Designing a minibinder against a streptococcal EIIB subunit

The target was the EIIB subunit of a Streptococcus phosphotransferase system (PTS) transporter, possibly just one domain of it. The site was a surface of strands and loops, flanked by helices, and the binder was a helical protein of 69 residues. All structures and binding effects described here were computed, not measured.

Target sequence: MASNTEIAKQVINAIGGASNVRSVAHCATRLRVMVKDETVIDKNTVENIEKVQGAFFNSGQYQIIFGTGTVNKIYDEVVAQGLTTTSNSDQKAAAATQGTAYQRAIRTF

Starting binder: SSSSDSSLAKILLKEAKEIIEIMAKMGSQRAKELKEELMKKFKSSDFKELIEIMNEFDDKLYDLLKEEG

In silico complex, binder last:
Amino acid sequence: MASNTEIAKQVINAIGGASNVRSVAHCATRLRVMVKDETVIDKNTVENIEKVQGAFFNSGQYQIIFGTGTVNKIYDEVVAQGLTTTSNSDQKAAAATQGTAYQRAIRTF
Amino acid sequence: SSSSDSSLAKILLKEAKEIIEIMAKMGSQRAKELKEELMKKFKSSDFKELIEIMNEFDDKLYDLLKEEG
Repeated sequence: MASNTEIAKQVINAIGGASNVRSVAHCATRLRVMVKDETVIDKNTVENIEKVQGAFFNSGQYQIIFGTGTVNKIYDEVVAQGLTTTSNSDQKAAAATQGTAYQRAIRTF
Repeated sequence: SSSSDSSLAKILLKEAKEIIEIMAKMGSQRAKELKEELMKKFKSSDFKELIEIMNEFDDKLYDLLKEEG
């Protein structure tokens, strides 16, 4: 049985390490991650980490369902490891802005 | 695949149950209203809509917990 510290380390490693993480936030059940490069994420490894109930991309975020209580503990371990964290509202705003910038870039063609 | 769809549905059902239980325990009028809204949307929605419904209510519960403590 892995500790929450070990689980958080496994998550960070599977999503490409701290250098690939733009920000981490959480809500009631989900850890929400914005990454620099989505192709680095080892999705199968994430889905098989202890206490992970499911994981998928949604709303410009890689979302990992831990469930209530557990998500808070994993988030605290992410903070302890020094990853960039943000409020859920700020992360959602950043995700929306990123999508808008991408759409403008492809329109120049 | 059909096995992937069944697994995701089970995940989202468990998430919904946890959120509903928390809102029921909170007992405020706002929590009761939000719980009833989720139950209606979950019953009336196609499987494909459930990811976003649960994304929305995960966020709404979080905001409610911050407001009510």

The binder's first helix lay along the target's Thr29, Arg30, Gln53, Gly54, Phe56 and Thr68. Its third helix ran from the target's Phe56 and Asn58, past Arg32, to the loop from Cys27 to Thr29. This design was the current lead at the outset.

The first trial was E15R+D59R+L61Q, and the predicted interaction suffered badly. The binder's Glu15 had formed a salt bridge with the target's Arg30, Asp59 had paired with Lys92, and Leu61 had rested on Ala28. No reliable pose emerged for the variant. Placing arginines opposite positive charges was a plausible cause, though the polar glutamine may also have contributed.

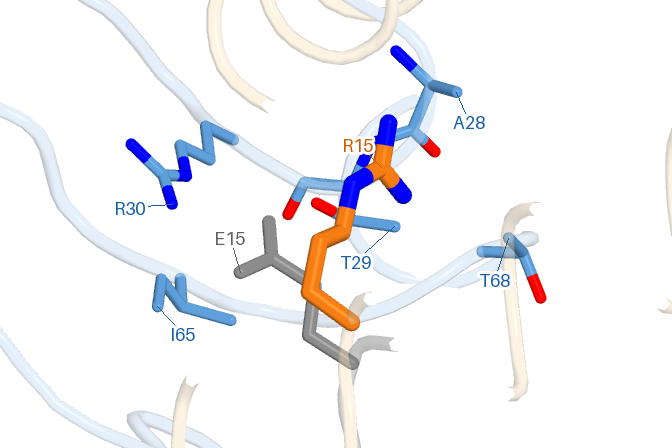
E15R, laid onto the earlier design's pose, with the old side chain gray, the new one orange, and target residues including Thr29 and Arg30 blue. The close-ups each come from a single predicted structure, whose polar contacts are dashed; the text follows the consensus of the predictions, so the two can differ.

Incorporating E18I+I19S+I51L reduced predicted affinity. The binder's Ile18 could not make glutamate's hydrogen bond to the backbone of the target's Thr68, and the small Ser19 only grazed Thr29, against which isoleucine had packed. Leu51 kept the contacts with the target's Phe56 and Asn58, so the first-helix replacements were the likelier culprits.

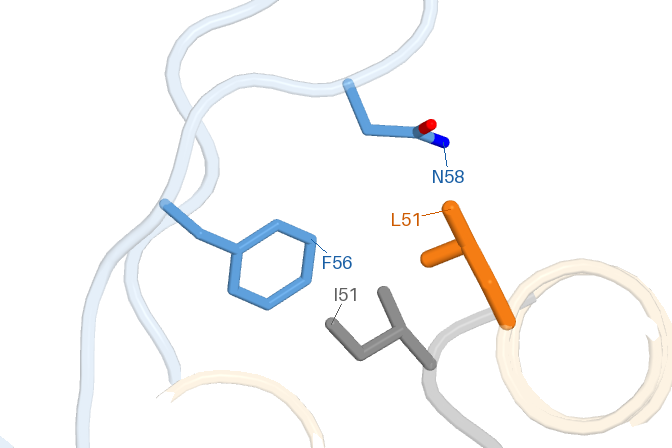
I51L beside the target's Phe56 and Asn58.

With L61N alone, the modelled grip loosened sharply. The binder's Leu61 had covered the target's Ala28, whereas asparagine made no lasting contact. A new hydrogen bond from the binder's Tyr62 to the target's His26 did not compensate. A polar amide was probably a poor neighbor for alanine's methyl group.

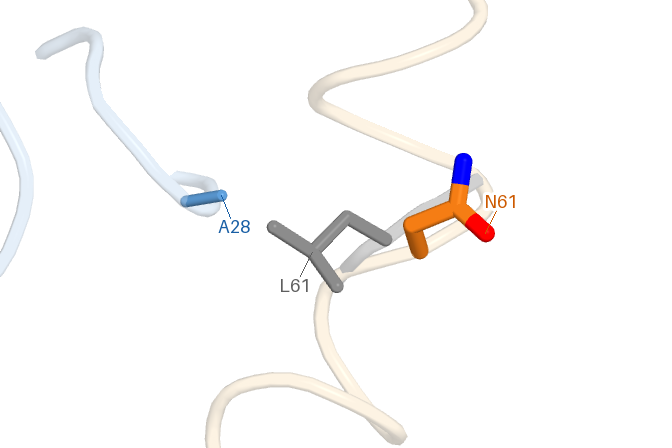
L61N beside the target's Ala28.

When the binder instead underwent L61A, the complex was predicted to form more readily, and this became the current lead. Alanine only brushed the target's Ala28, but the binder's Ile51 gained a hydrogen bond involving the backbone with the target's Arg30, and Tyr62 again bonded to His26. A small nonpolar residue may have let the helix settle without bringing a polar group into the interface.

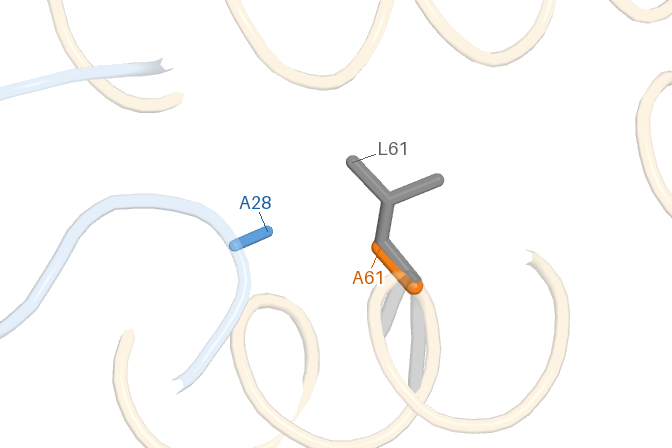
L61A with the target's Ala28.

In the next trial, S7K+N55D+D58N was computed to be roughly equivalent to the current lead and was not kept. The binder's Lys7 just reached the target's Glu47, and Asp55 added salt bridges with Arg32 and Lys92. At binder position 58, asparagine preserved the hydrogen bonds to the target's Ala28 and Thr29 but gave up the salt bridge with Arg32, which the binder's Asp59 now engaged. Gains and losses may have cancelled.

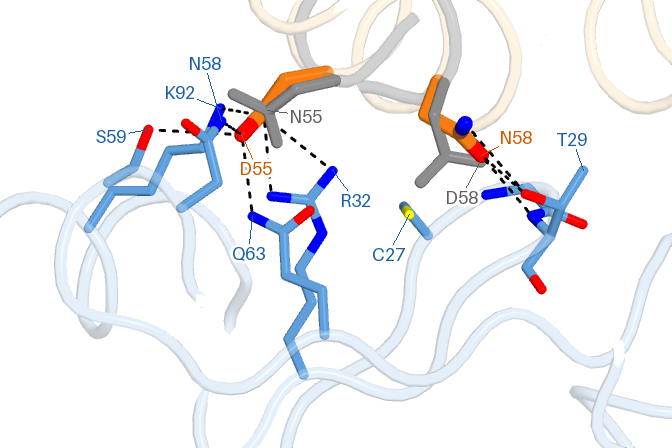
D58N and N55D among target residues including Ala28, Thr29, Arg32 and Lys92.

With I19M+N55D+G69N, predicted affinity rose, and all three replacements entered the current lead. The binder's Asp55 retained asparagine's hydrogen bonds to the target's Ser59 and Gln63, added one to Asn58, and formed salt bridges with Arg32 and Lys92, although the binder's Asp59 lost its pairing with that lysine. Met19 lay against the target's Thr29 as isoleucine had, and Asn69 stayed clear of the target. A carboxylate between basic side chains was the most apparent advantage, but its effect was not isolated.

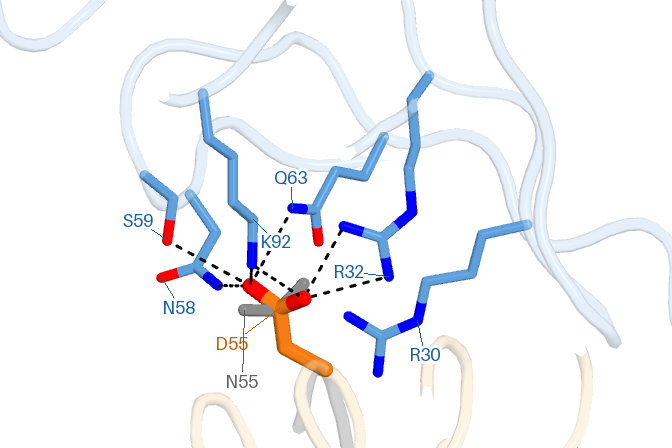
N55D with the target's Arg30, Arg32, Asn58, Ser59, Gln63 and Lys92.

The modelled interaction of the K14D+M19G+M54F variant was much poorer. The binder's Asp14 abandoned lysine's contact with the target's Gln53, and Gly19 had no side chain to cover Thr29. Phe54, like methionine, only skimmed the target's Arg30. Besides losing packing, the first helix may have been destabilized by the flexible glycine.

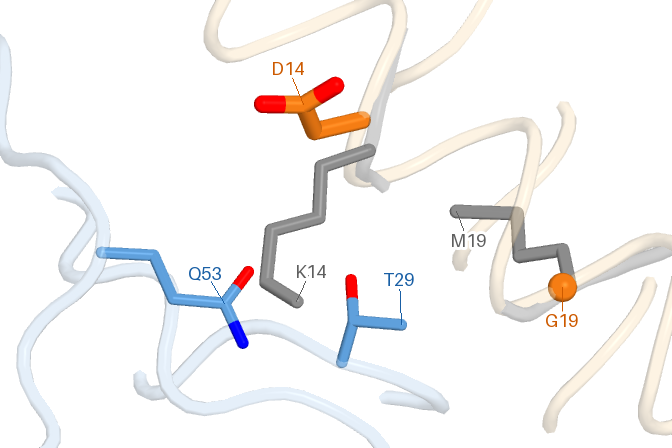
M19G and K14D opposite the target's Thr29 and Gln53.

Introducing K14S+D59M+Y62H lowered computed affinity. The binder's Ser14 scarcely reached the target's Gln53. Met59 spread over Cys27, Arg32, Asn88 and Lys92 but gave up aspartate's hydrogen bond to Asn88, offering a nonpolar chain to a largely polar patch. His62 bonded to Asn88 instead, while losing tyrosine's packing and hydrogen bond with the target's His26. Any of these changes could have mattered.

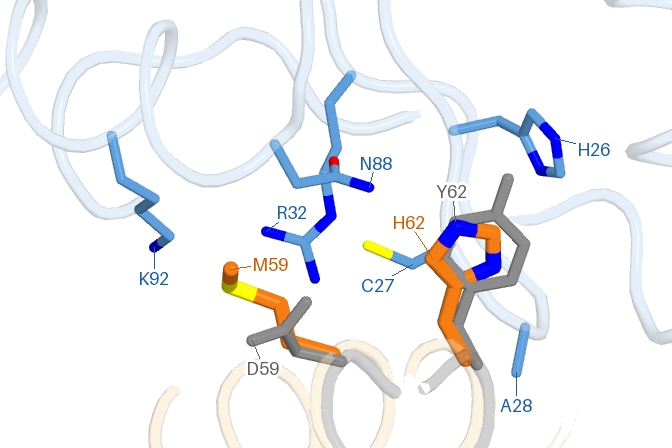
Y62H and D59M near target residues including His26, Cys27, Asn88 and Lys92.

With D58N by itself, the predicted grip slackened greatly. The binder's asparagine still hydrogen-bonded to the target's Ala28 and Thr29, but the salt bridge with Arg32 vanished, as did a bond between the two backbones at Ala28. Because the side chains are so alike in shape, this pointed to the negative charge. The same replacement had been tolerated alongside S7K+N55D, perhaps because gains there masked its cost.

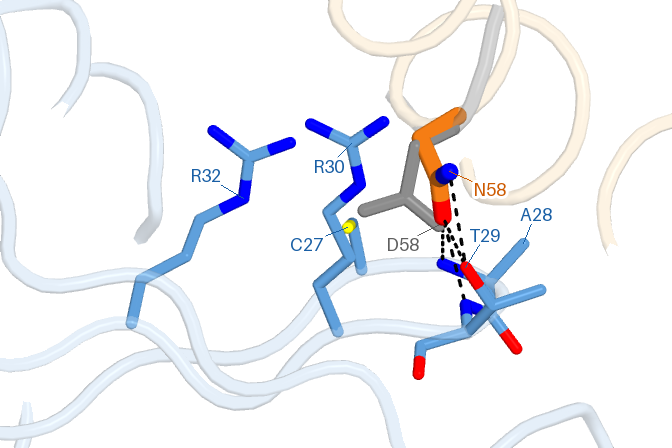
D58N against the target's Cys27, Ala28, Thr29, Arg30 and Arg32.

When the binder took on M19L+I51M+Y62T, the complex was expected to form less readily. Leu19 and Met51 kept their predecessors' partners on the target. The binder's Thr62 touched the target's Cys27 and bonded to the Ala28 backbone, but it no longer reached His26. As with histidine at this position, losing tyrosine's long aromatic side chain was a plausible cost.

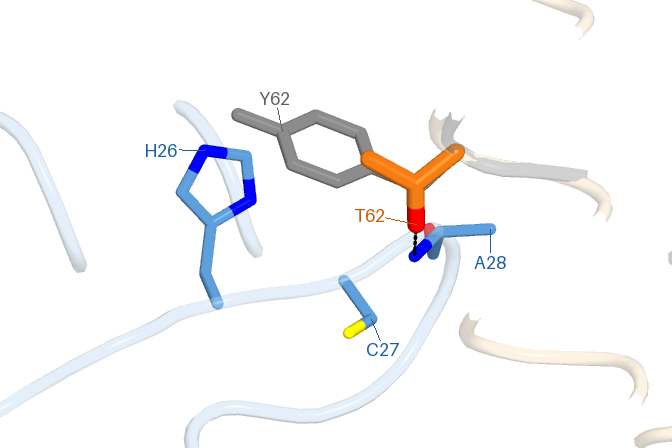
Y62T beside the target's His26, Cys27 and Ala28.

Against the current lead, S7K+E52R+A61L was predicted to be stronger, and it took over. The binder's Lys7 formed a salt bridge with the target's Glu47, where serine had made no regular contact. Leu61 restored the packing on Ala28, while Arg52 gave up glutamate's hydrogen bond to the target's Asn58. Since alanine had earlier outperformed leucine in a direct comparison, the new charge pair was an attractive explanation, though the three replacements could not be separated.

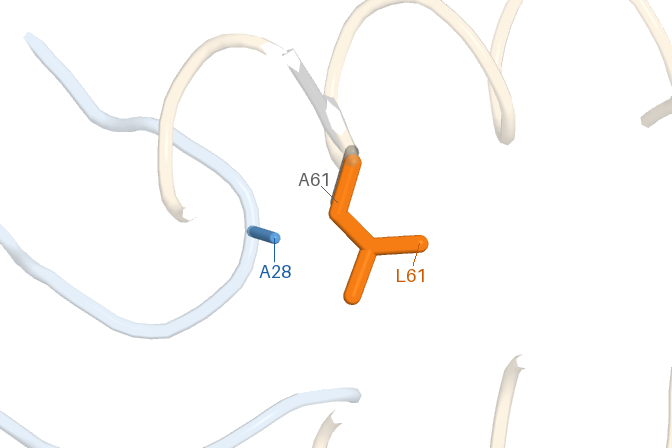
A61L next to the target's Ala28.

With I11T+E18W+D55Q, computed affinity fell steeply. The binder's Thr11 traded packing on the target's Gly54 for a hydrogen bond to the Gln53 backbone. Trp18 lay across Gln53, Phe66 and Gly67 but lost glutamate's hydrogen bonds to Thr68. The neutral Gln55 kept its bonds to the target's Asn58, Ser59 and Gln63 while losing the salt bridges with Arg32 and Lys92. Added bulk apparently did not make up for the missing carboxylates.

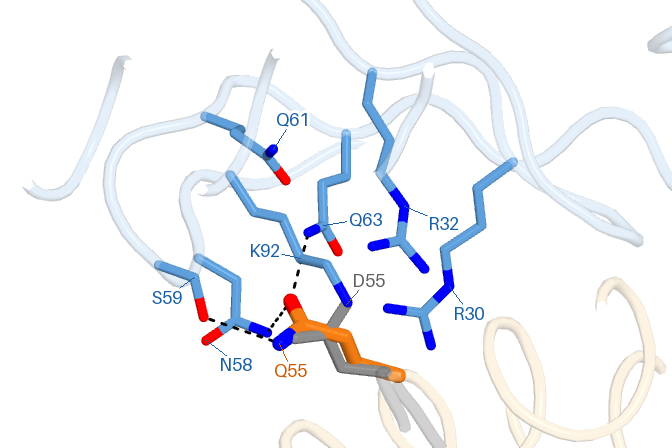
D55Q among target residues including Arg32, Asn58, Ser59, Gln63 and Lys92.

The predicted interaction of the L12Q+E15M+I51V variant suffered. The binder's Met15 packed against the target's Thr29, Ile65 and Gly67, but could supply neither glutamate's hydrogen bond to Thr29 nor its salt bridge with Arg30. Gln12, replacing a leucine that had hardly met Arg30, hydrogen-bonded to it, and Val51 remained peripheral. A neutral bond to this arginine was probably no substitute for a charge pair.

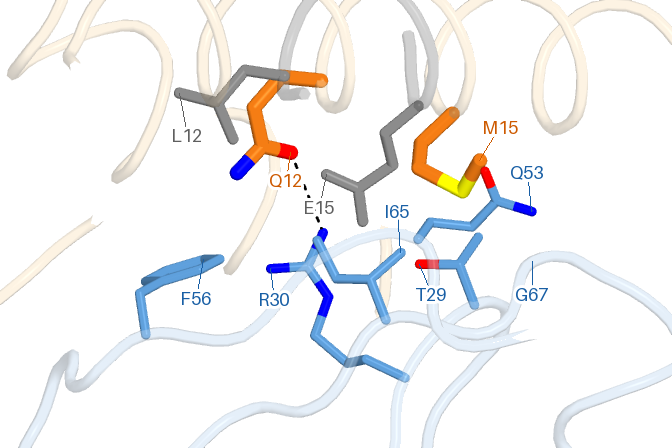
E15M and L12Q with target residues including Thr29, Arg30, Ile65 and Gly67.

Incorporating I11F+E15N+L61I cut predicted affinity severely. The binder's Phe11 extended its packing from the target's Gly54 to Gln53, and Ile61 still sat on Ala28. Asn15 hydrogen-bonded to Thr29 and Arg30, but again the salt bridge was gone, and the binder's Met19 came away from Thr29. The lost charge fitted the earlier results, although the contacts alone did not explain so large a drop.

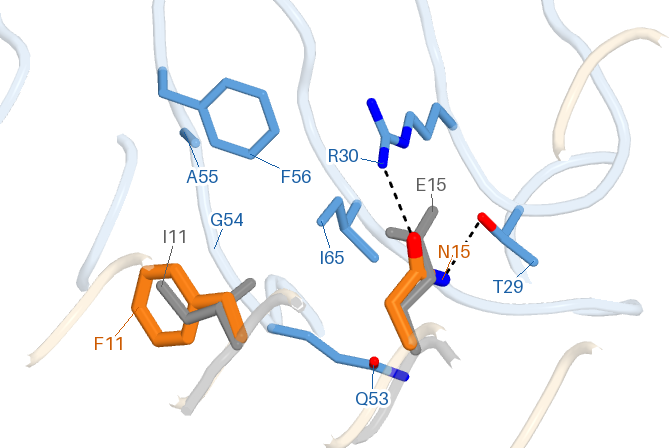
E15N and I11F near target residues including Thr29, Arg30, Gln53 and Gly54.

The modelled grip of the K14L+E18D+L61P variant was far looser. The binder's Leu14 packed more closely on the target's Gln53 than lysine had, but the shorter Asp18 retained the hydrogen bond to the Thr68 backbone while losing the one to its side chain. Pro61 left Ala28 uncovered and, lacking a backbone NH, probably distorted the third helix. The binder's Leu8, Met19 and Ile22 also lost their packing, suggesting a wider shift.

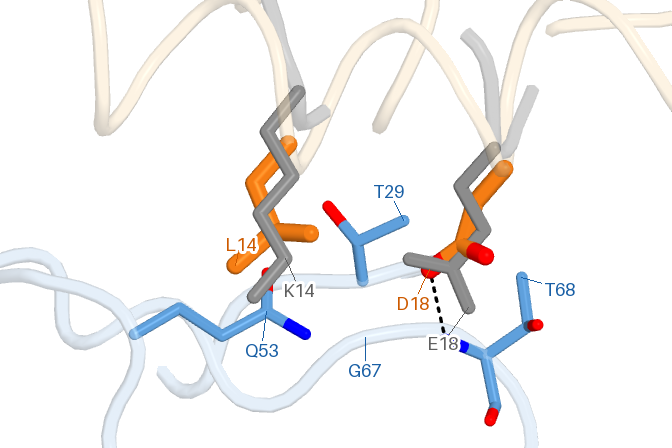
E18D and K14L with the target's Thr29, Gln53, Gly67 and Thr68.

When the binder underwent M19L+I51M+D58E, the complex was predicted to form much less readily. The binder's Leu19 only grazed the target's Thr29, while Met51 gained packing on Phe56 and Asn58. Glu58 kept the negative charge and still bonded to Ala28 and Thr29, yet lost both the Arg32 salt bridge and the bond between backbones. The binder's Asp59 picked up Arg32 without rescuing the design. Length as well as charge seemed to matter at position 58, though the accompanying replacements may have shared the blame.

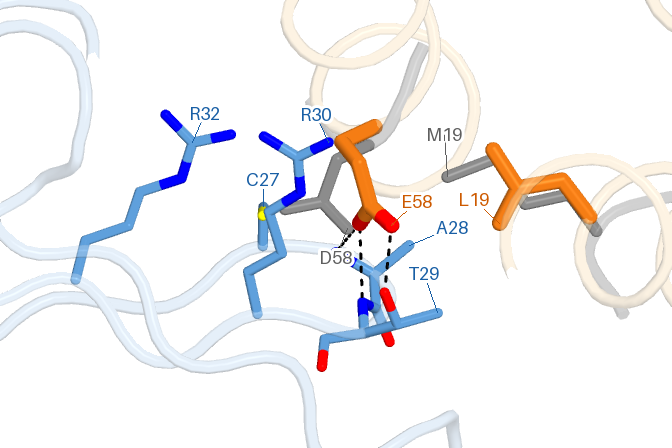
D58E and M19L against the target's Cys27, Ala28, Thr29, Arg30 and Arg32.

The best design overall was therefore the lead reached with S7K+E52R+A61L. It differed from the start by S7K+I19M+E52R+N55D+G69N, position 61 having returned to leucine. It was predicted to bind far better than the starting design, with a confidently modelled interface.

Final binder: SSSSDSKLAKILLKEAKEMIEIMAKMGSQRAKELKEELMKKFKSSDFKELIRIMDEFDDKLYDLLKEEN

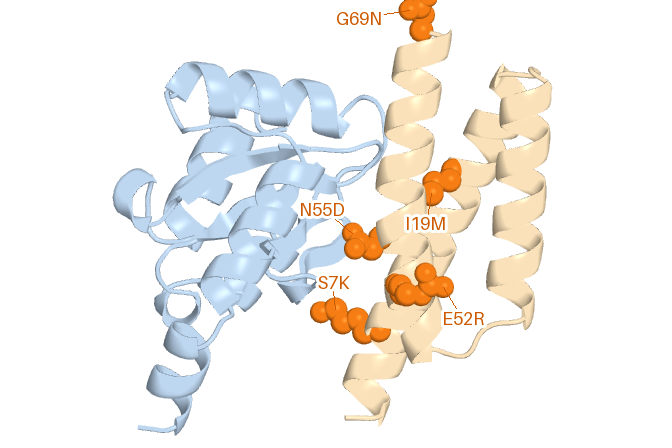
The whole final complex, with the target pale blue, the binder pale orange, and side chains that differ from the start as orange spheres.

Above all, the predictions favored well-placed carboxylates facing the target's basic residues. The clearest case was the binder's Asp58, which bonded to the loop at Ala28 and Thr29 while pairing with Arg32. Grouped replacements also supported Asp55 between Arg32 and Lys92, Glu15 against Arg30 and Thr29, and Glu18 at Thr68. At the edge, the binder's Lys7 offered the opposite charge to the target's Glu47.

Around these polar contacts, the models favored Tyr62 over the target's His26, methionine or isoleucine at binder position 19 against Thr29, and alanine or leucine at 61 beside Ala28. The binder's Leu8, Ile11 and Ile22 supplied further nonpolar packing on Phe56, Gly54 and Thr68, respectively. The predictions argued against neutralizing, reversing or resizing the key carboxylates, shortening Tyr62, putting a polar residue at 61, or introducing glycine or proline into the contact helices.